Student: The target is a GIY-YIG domain-containing protein: MSEQTSIWFLYVIRTAKQSLYTGITTDVQRRLRQHQNNKGAKHLKGHQDLKVVYQVKVGGRSLALKLEYRIKHLSKKDKEALIIQSPDLNNLLKLLDK

The starting nanobody is: QVQLQESGGGLVQAGGSLRLSCAASGRTISTYAMGWFRQAPGKEREFVATVAGRVDFTVYADFVKGRFTLSRDNAKNMVYLQMNSLKPEDTAVYYCGARRSPLVAIDADDYDYWGQGTQVTVSS

Co-folded model of the target and the binder:
Amino acid sequence: MSEQTSIWFLYVIRTAKQSLYTGITTDVQRRLRQHQNNKGAKHLKGHQDLKVVYQVKVGGRSLALKLEYRIKHLSKKDKEALIIQSPDLNNLLKLLDK
Amino acid sequence: QVQLQESGGGLVQAGGSLRLSCAASGRTISTYAMGWFRQAPGKEREFVATVAGRVDFTVYADFVKGRFTLSRDNAKNMVYLQMNSLKPEDTAVYYCGARRSPLVAIDADDYDYWGQGTQVTVSS
Repeated sequence: MSEQTSIWFLYVIRTAKQSLYTGITTDVQRRLRQHQNNKGAKHLKGHQDLKVVYQVKVGGRSLALKLEYRIKHLSKKDKEALIIQSPDLNNLLKLLDK
Repeated sequence: QVQLQESGGGLVQAGGSLRLSCAASGRTISTYAMGWFRQAPGKEREFVATVAGRVDFTVYADFVKGRFTLSRDNAKNMVYLQMNSLKPEDTAVYYCGARRSPLVAIDADDYDYWGQGTQVTVSS
């Protein structure tokens, strides 16, 4: 008997209009293709030129959801700062620590 | 409330070195992103270097080209800018800034606290 857990990633997508979308997934490239084909998030509907500008391997789904929530609620300036820093998981946790 | 005070400026010949210090008081700065900016007469504040709070991450402006080194001493509540191979173009008032966020910023408008500045003059 083996327990297999999905490995979750957090990612940020930039649209051609320079807006930012934060999400989590087990496969960033598959999720990006879903967004480009209008089968993903409705905030990205109609956008063709999407680019992943940040991603980080998180591991468990619960932590990925918490990080997604925290990052979604950053100001745009702080999201841009996060992209510049492109932290790994350990540093991301430290940067978002209260 | 954070108060910042720069020091270490002065007159130096081209090719010389200066070490700028930024002393912080009021609160510890370990969780603040800290930055150095400079302003020549008639110009806007120009980004020089910034360091994140909480983590070891530093960004330098392209014109620095390895000549300046930003460091942070959280125990002394200090930030430093070691400036080597100085050029006349480096002449400016240098300002220390702090963000209430550990995330770095390269735009002066994203900084919440500023020092009074220290003059650096590089003669040819």

Tutor: Every structure and outcome here is computed; none comes from measurement.

Student: Numbering each chain sequentially, is the binder mutation pair V104->K + D110->Y a gain or a loss for binding?

Tutor: A large predicted loss, so the start remains the incumbent, our best design so far. V104 rests against target Q85 and hydrogen-bonds to it through the backbone, while D110 touches target K77. The variant has no reliable pose, so contacts cannot show which mutation hurts.

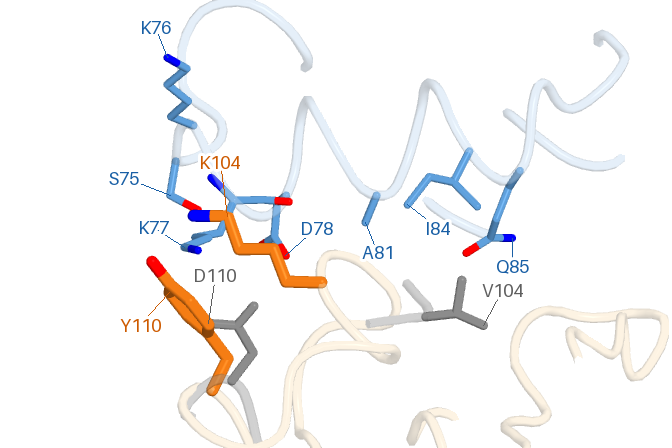
V104->K + D110->Y laid onto the earlier pose near target K77 and Q85, with old side chains gray, new ones orange and target residues blue. Only one of the repeated predictions is pictured each time, with dashes for its possible hydrogen bonds; a bond that most other predictions lack is treated as absent in the text.

Student: Does V55->T + F57->E give the target a stronger partner?

Tutor: No, a weaker one is predicted. T55 keeps valine's contacts with target N91, K94 and L95. E57 trades the ring's packing against target I84 and Q85 for a hydrogen bond to N91. Binder V59 and I106 now reach I84, apparently without compensating.

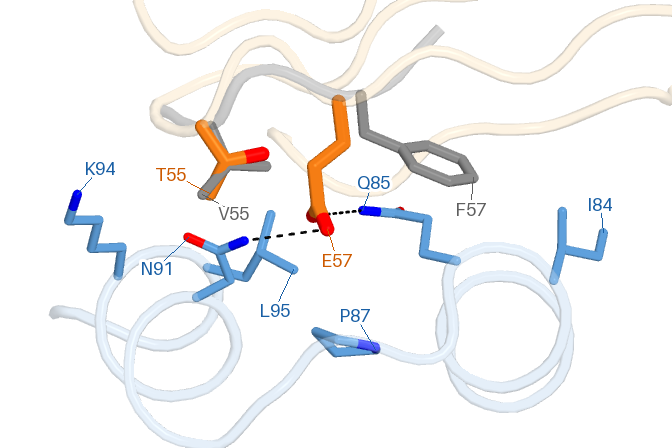
V55->T + F57->E beside target I84, Q85, N91, K94 and L95.

Student: True or false: V55->W + D110->Q would favor binding.

Tutor: False; it is predicted to disfavor binding. W55 keeps target N91 and L95 but exchanges K94 for Q85 and P87, while Q110 still meets target K77. Tryptophan may be too bulky here, though either mutation could be responsible.

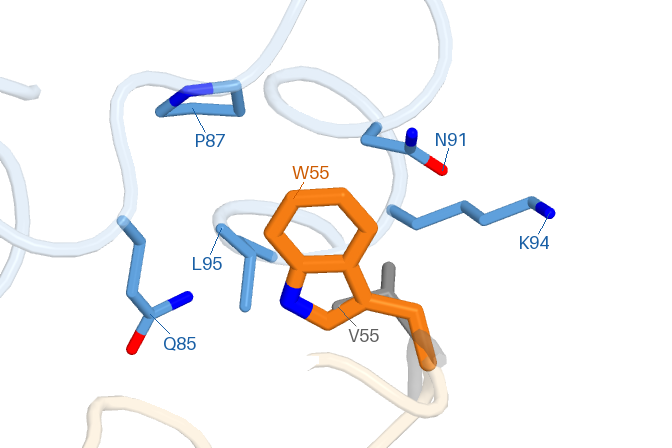
V55->W with target Q85, P87, N91, K94 and L95.

Student: What would you expect G53->A + I106->L to do to binding?

Tutor: Probably strengthen it, making this the new incumbent. Position 53 only grazes target L95 either way. I106 has no steady contact, whereas L106 settles against target I84. Leucine's different branching may help it reach that hydrophobic side chain, although this step doesn't separate the mutations.

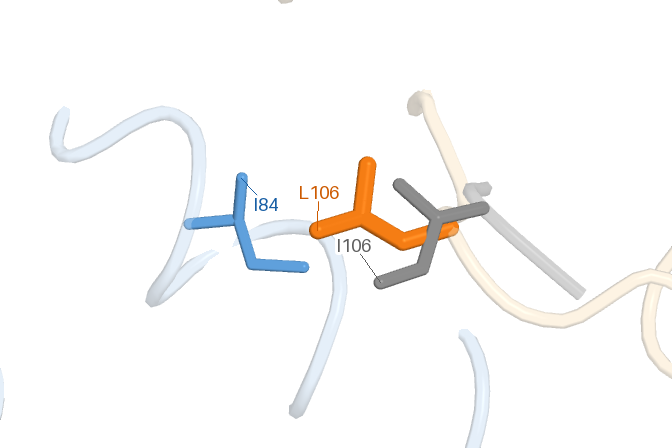
I106->L beside target I84.

Student: Is F57->P + R99->H an upgrade?

Tutor: No, a large predicted downgrade, with no dependable pose. In the incumbent, F57 covers target I84 and Q85, and R99 forms a salt bridge with target D78. Proline offers less surface and constrains the backbone, while histidine is shorter and mostly uncharged, so both interactions plausibly suffer.

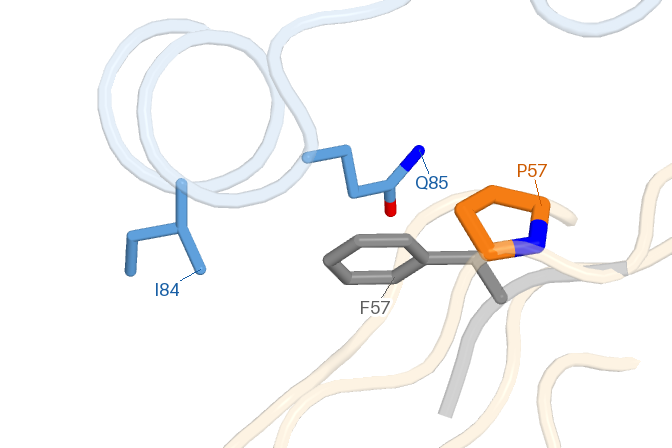
F57->P with target I84 and Q85.

Student: Is R54->S + L106->I a gain or a loss?

Tutor: A large computed loss. R54 hydrogen-bonds to the target backbone at L95 and D97; the short serine only brushes target K94. Restoring isoleucine at 106 leaves little contact with target I84, and binder F57 loses I84 too. Both patches seem to loosen.

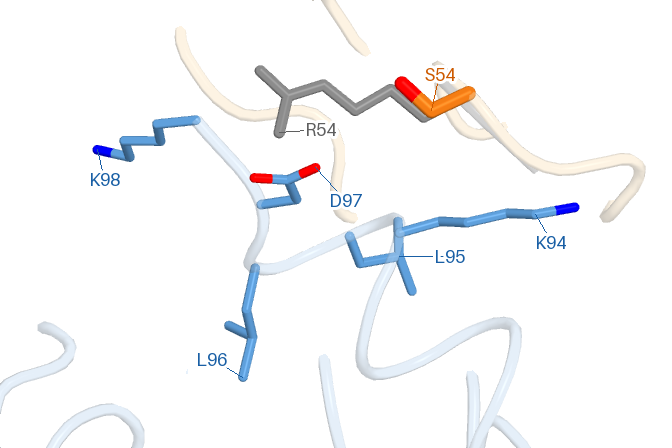
R54->S near target K94, L95 and D97.

Student: Does A105->S + D110->G make a stronger partner?

Tutor: No, a roughly equivalent one is predicted, so the incumbent stays. Neither residue at 105 makes steady contact. Glycine gives up the salt bridge that the incumbent's D110 makes with target K77, suggesting that this bridge is dispensable.

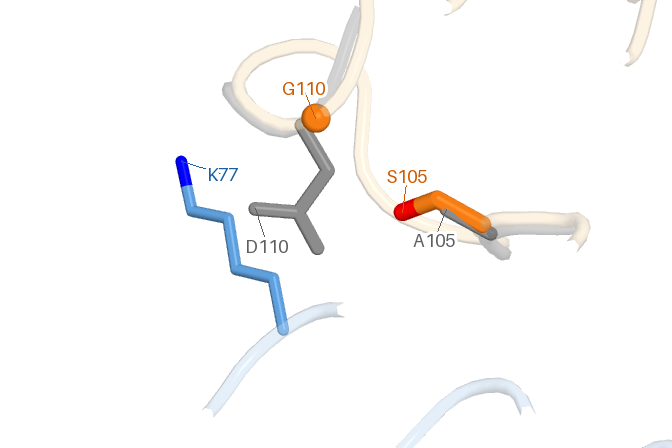
A105->S + D110->G with target K77.

Student: True or false: T31->N + D110->G would favor binding.

Tutor: True, as modelled, and both mutations join the incumbent. Position 31, in CDR1, has no steady target contact before or after, and G110 again drops the bridge to target K77. The contacts don't explain why this pair helps when the previous one doesn't.

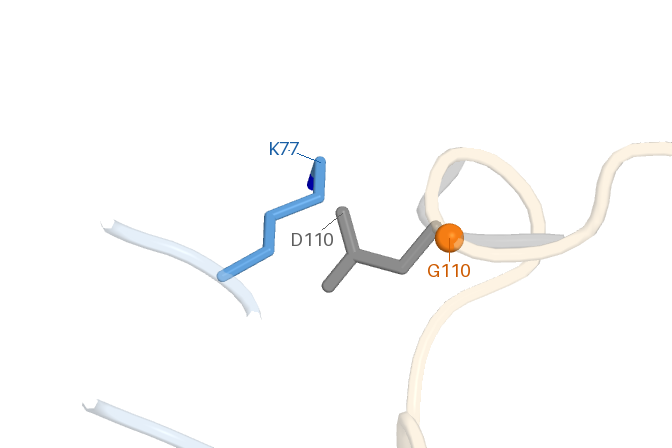
D110->G beside target K77.

Student: What should F57->L + D107->Y do to binding?

Tutor: I expect it to weaken greatly. L57 keeps target Q85 but loses I84, and Y107 replaces a salt bridge to target K77 with simple packing. Binder L103 shifts from target D78 to L74, while binder R54 and S101 lose hydrogen bonds to target L95 and D78, respectively. The disturbance appears to spread across the interface.

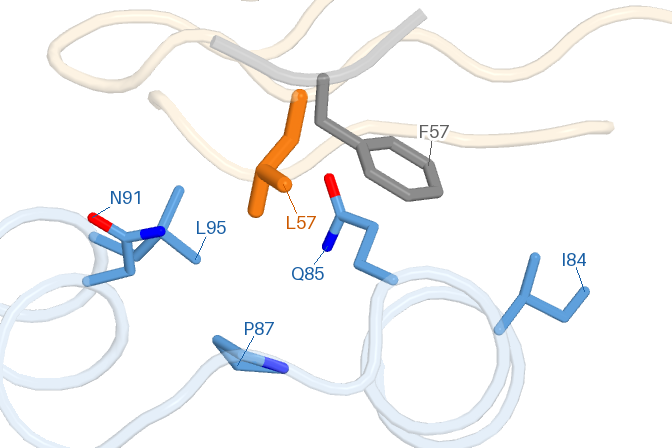
F57->L near target I84 and Q85.

Student: Is V55->T + V104->L an upgrade?

Tutor: No, a steep predicted downgrade. T55 keeps target N91 and L95 but loses K94; L104 retains both the backbone hydrogen bond and the packing with target Q85. Polarity at 55 or bulk at 104 may be costly, but such small contact changes hardly explain the drop.

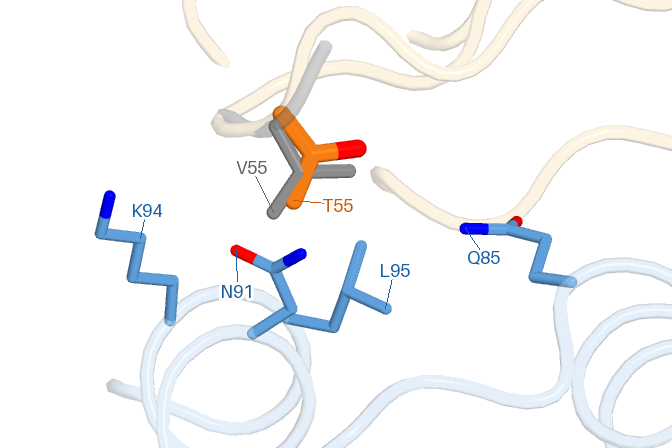
V55->T with target N91, K94 and L95.

Student: A52->V + R54->P: gain or loss?

Tutor: A large predicted loss, and the variant cannot be placed reliably. The incumbent's A52 skims target Q85, while R54 lies along target K94 and bonds to the backbone of K94, L95 and D97. Proline cannot donate those hydrogen bonds, and valine might crowd CDR2.

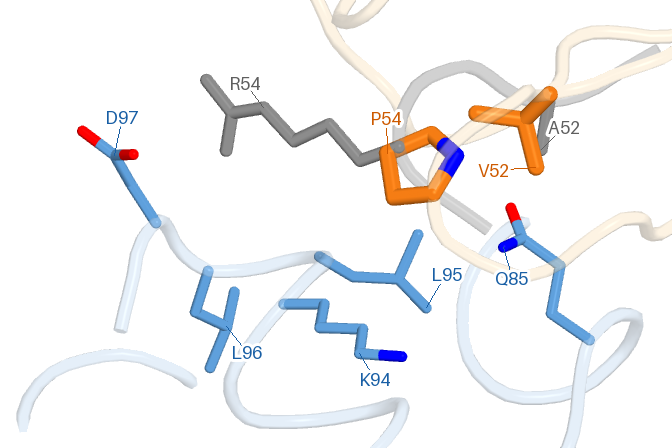
A52->V + R54->P near target Q85, K94, L95 and D97.

Student: Does V55->G + L106->M give a stronger partner?

Tutor: No, a much weaker one is predicted, with an uncertain pose. Glycine removes the side chain that meets target N91, K94 and L95, and flexible methionine may fit target I84 less well than leucine. Both explanations remain inferences.

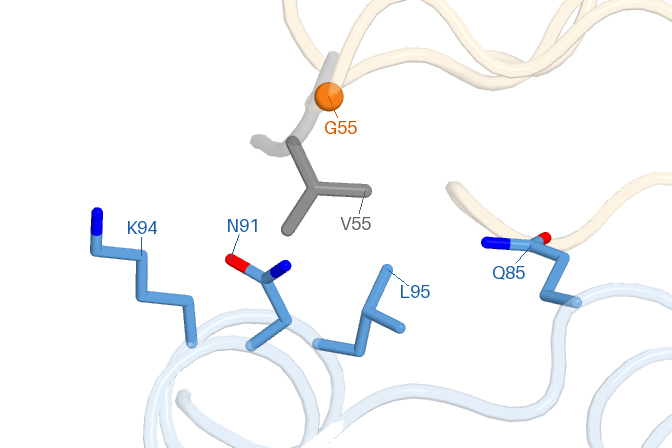
V55->G beside target N91, K94 and L95.

Student: True or false: R54->W + F57->Y would favor binding.

Tutor: False; it is predicted to disfavor binding strongly. W54 leans on target K94, L95 and K98 without arginine's hydrogen bonds. Y57 keeps target Q85 but swaps packing against I84 for a bond to its backbone, and binder L103 loses target A81. The new contacts seem poor substitutes.

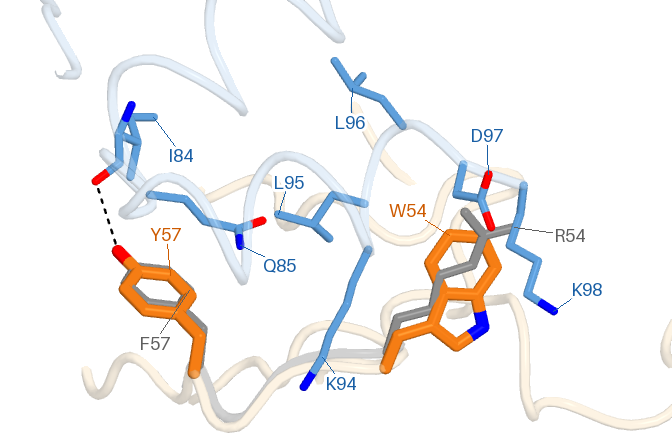
R54->W + F57->Y with target I84, Q85, K94, L95 and K98.

Student: What do you expect S101->T + D107->E to do to binding?

Tutor: Probably little, and the incumbent stays. T101 loses serine's hydrogen bond to target D78, and E107 loses aspartate's salt bridge to target K77. These polar contacts may be worth little, perhaps because water competes for them.

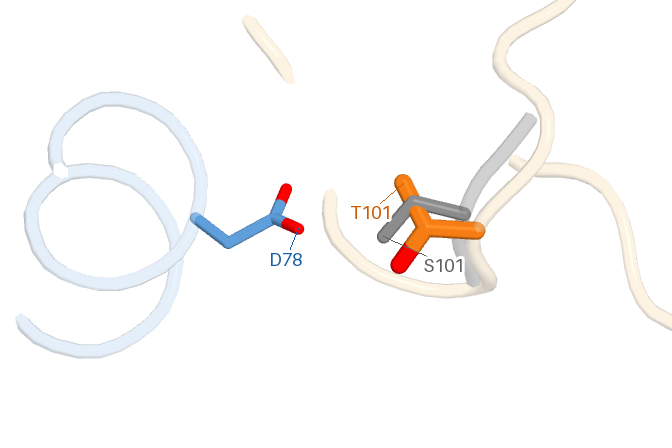
S101->T beside target D78.

Student: Is R54->K + G110->R an upgrade?

Tutor: No, a large predicted downgrade. K54 keeps the charge but bonds only to the backbone of target D97, probably because it lacks arginine's broad array of donors. R110, like glycine, scarcely meets target K77, though it brings a like charge nearby.

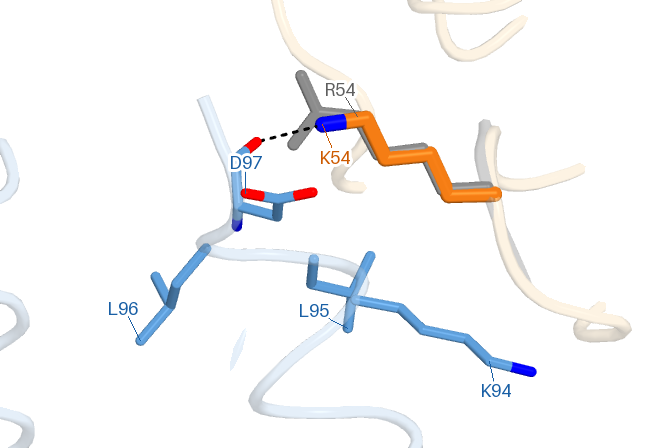
R54->K near target K94, L95 and D97.

Student: Is S101->N + V104->F a gain or a loss?

Tutor: A large computed loss. N101 still hydrogen-bonds to target D78. F104 spreads over target A81, I84 and Q85 but loses its backbone bond to Q85, and binder R54 and P102 let go of target L95. The ring may push the binder out of position.

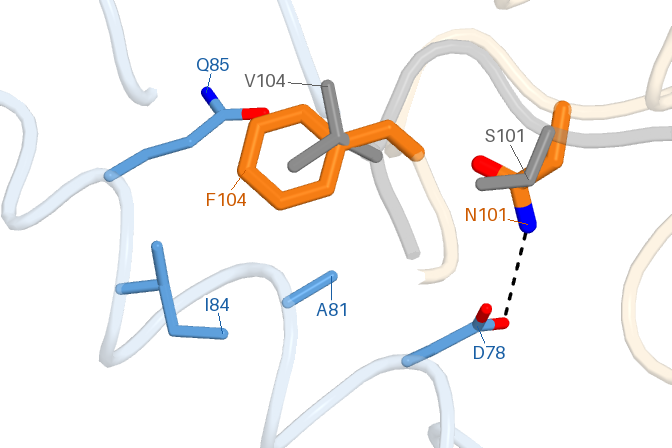
S101->N + V104->F with target D78, A81, I84 and Q85.

Student: Which design is best overall?

Tutor: The one carrying T31->N + G53->A + I106->L + D110->G, predicted to be far better than the start, with a confidently modelled interface: QVQLQESGGGLVQAGGSLRLSCAASGRTISNYAMGWFRQAPGKEREFVATVAARVDFTVYADFVKGRFTLSRDNAKNMVYLQMNSLKPEDTAVYYCGARRSPLVALDADGYDYWGQGTQVTVSS

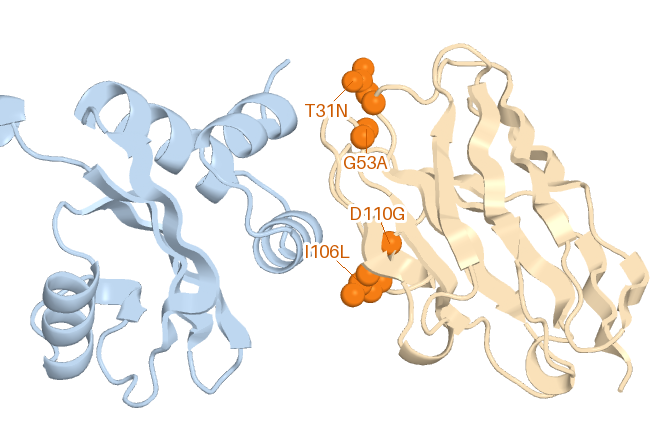
The final complex, with the target pale blue, the binder pale orange and the side chains that differ from the start as orange spheres.

Student: What does this target want from a binder?

Tutor: In CDR2, the predictions favor arginine at 54 for bonding to the target backbone at K94, L95 and D97, compact nonpolar valine at 55 against N91, K94 and L95, and phenylalanine at 57 over I84 and Q85.

In CDR3, they favor a small hydrophobic residue at 104, its backbone bonded to target Q85, and leucine at 106 against target I84. The best design also keeps R99 paired with target D78, P102 on target L95, and L103 among target D78, A81, L82 and L95, though no step tests 102 or 103. The binder's polar contacts at 101, 107 and 110 look more negotiable.

The predictions discourage replacing R54 or F57, enlarging V104, or making position 55 polar, bulky or glycine. Every step pairs two mutations, so each single-position preference is an inference.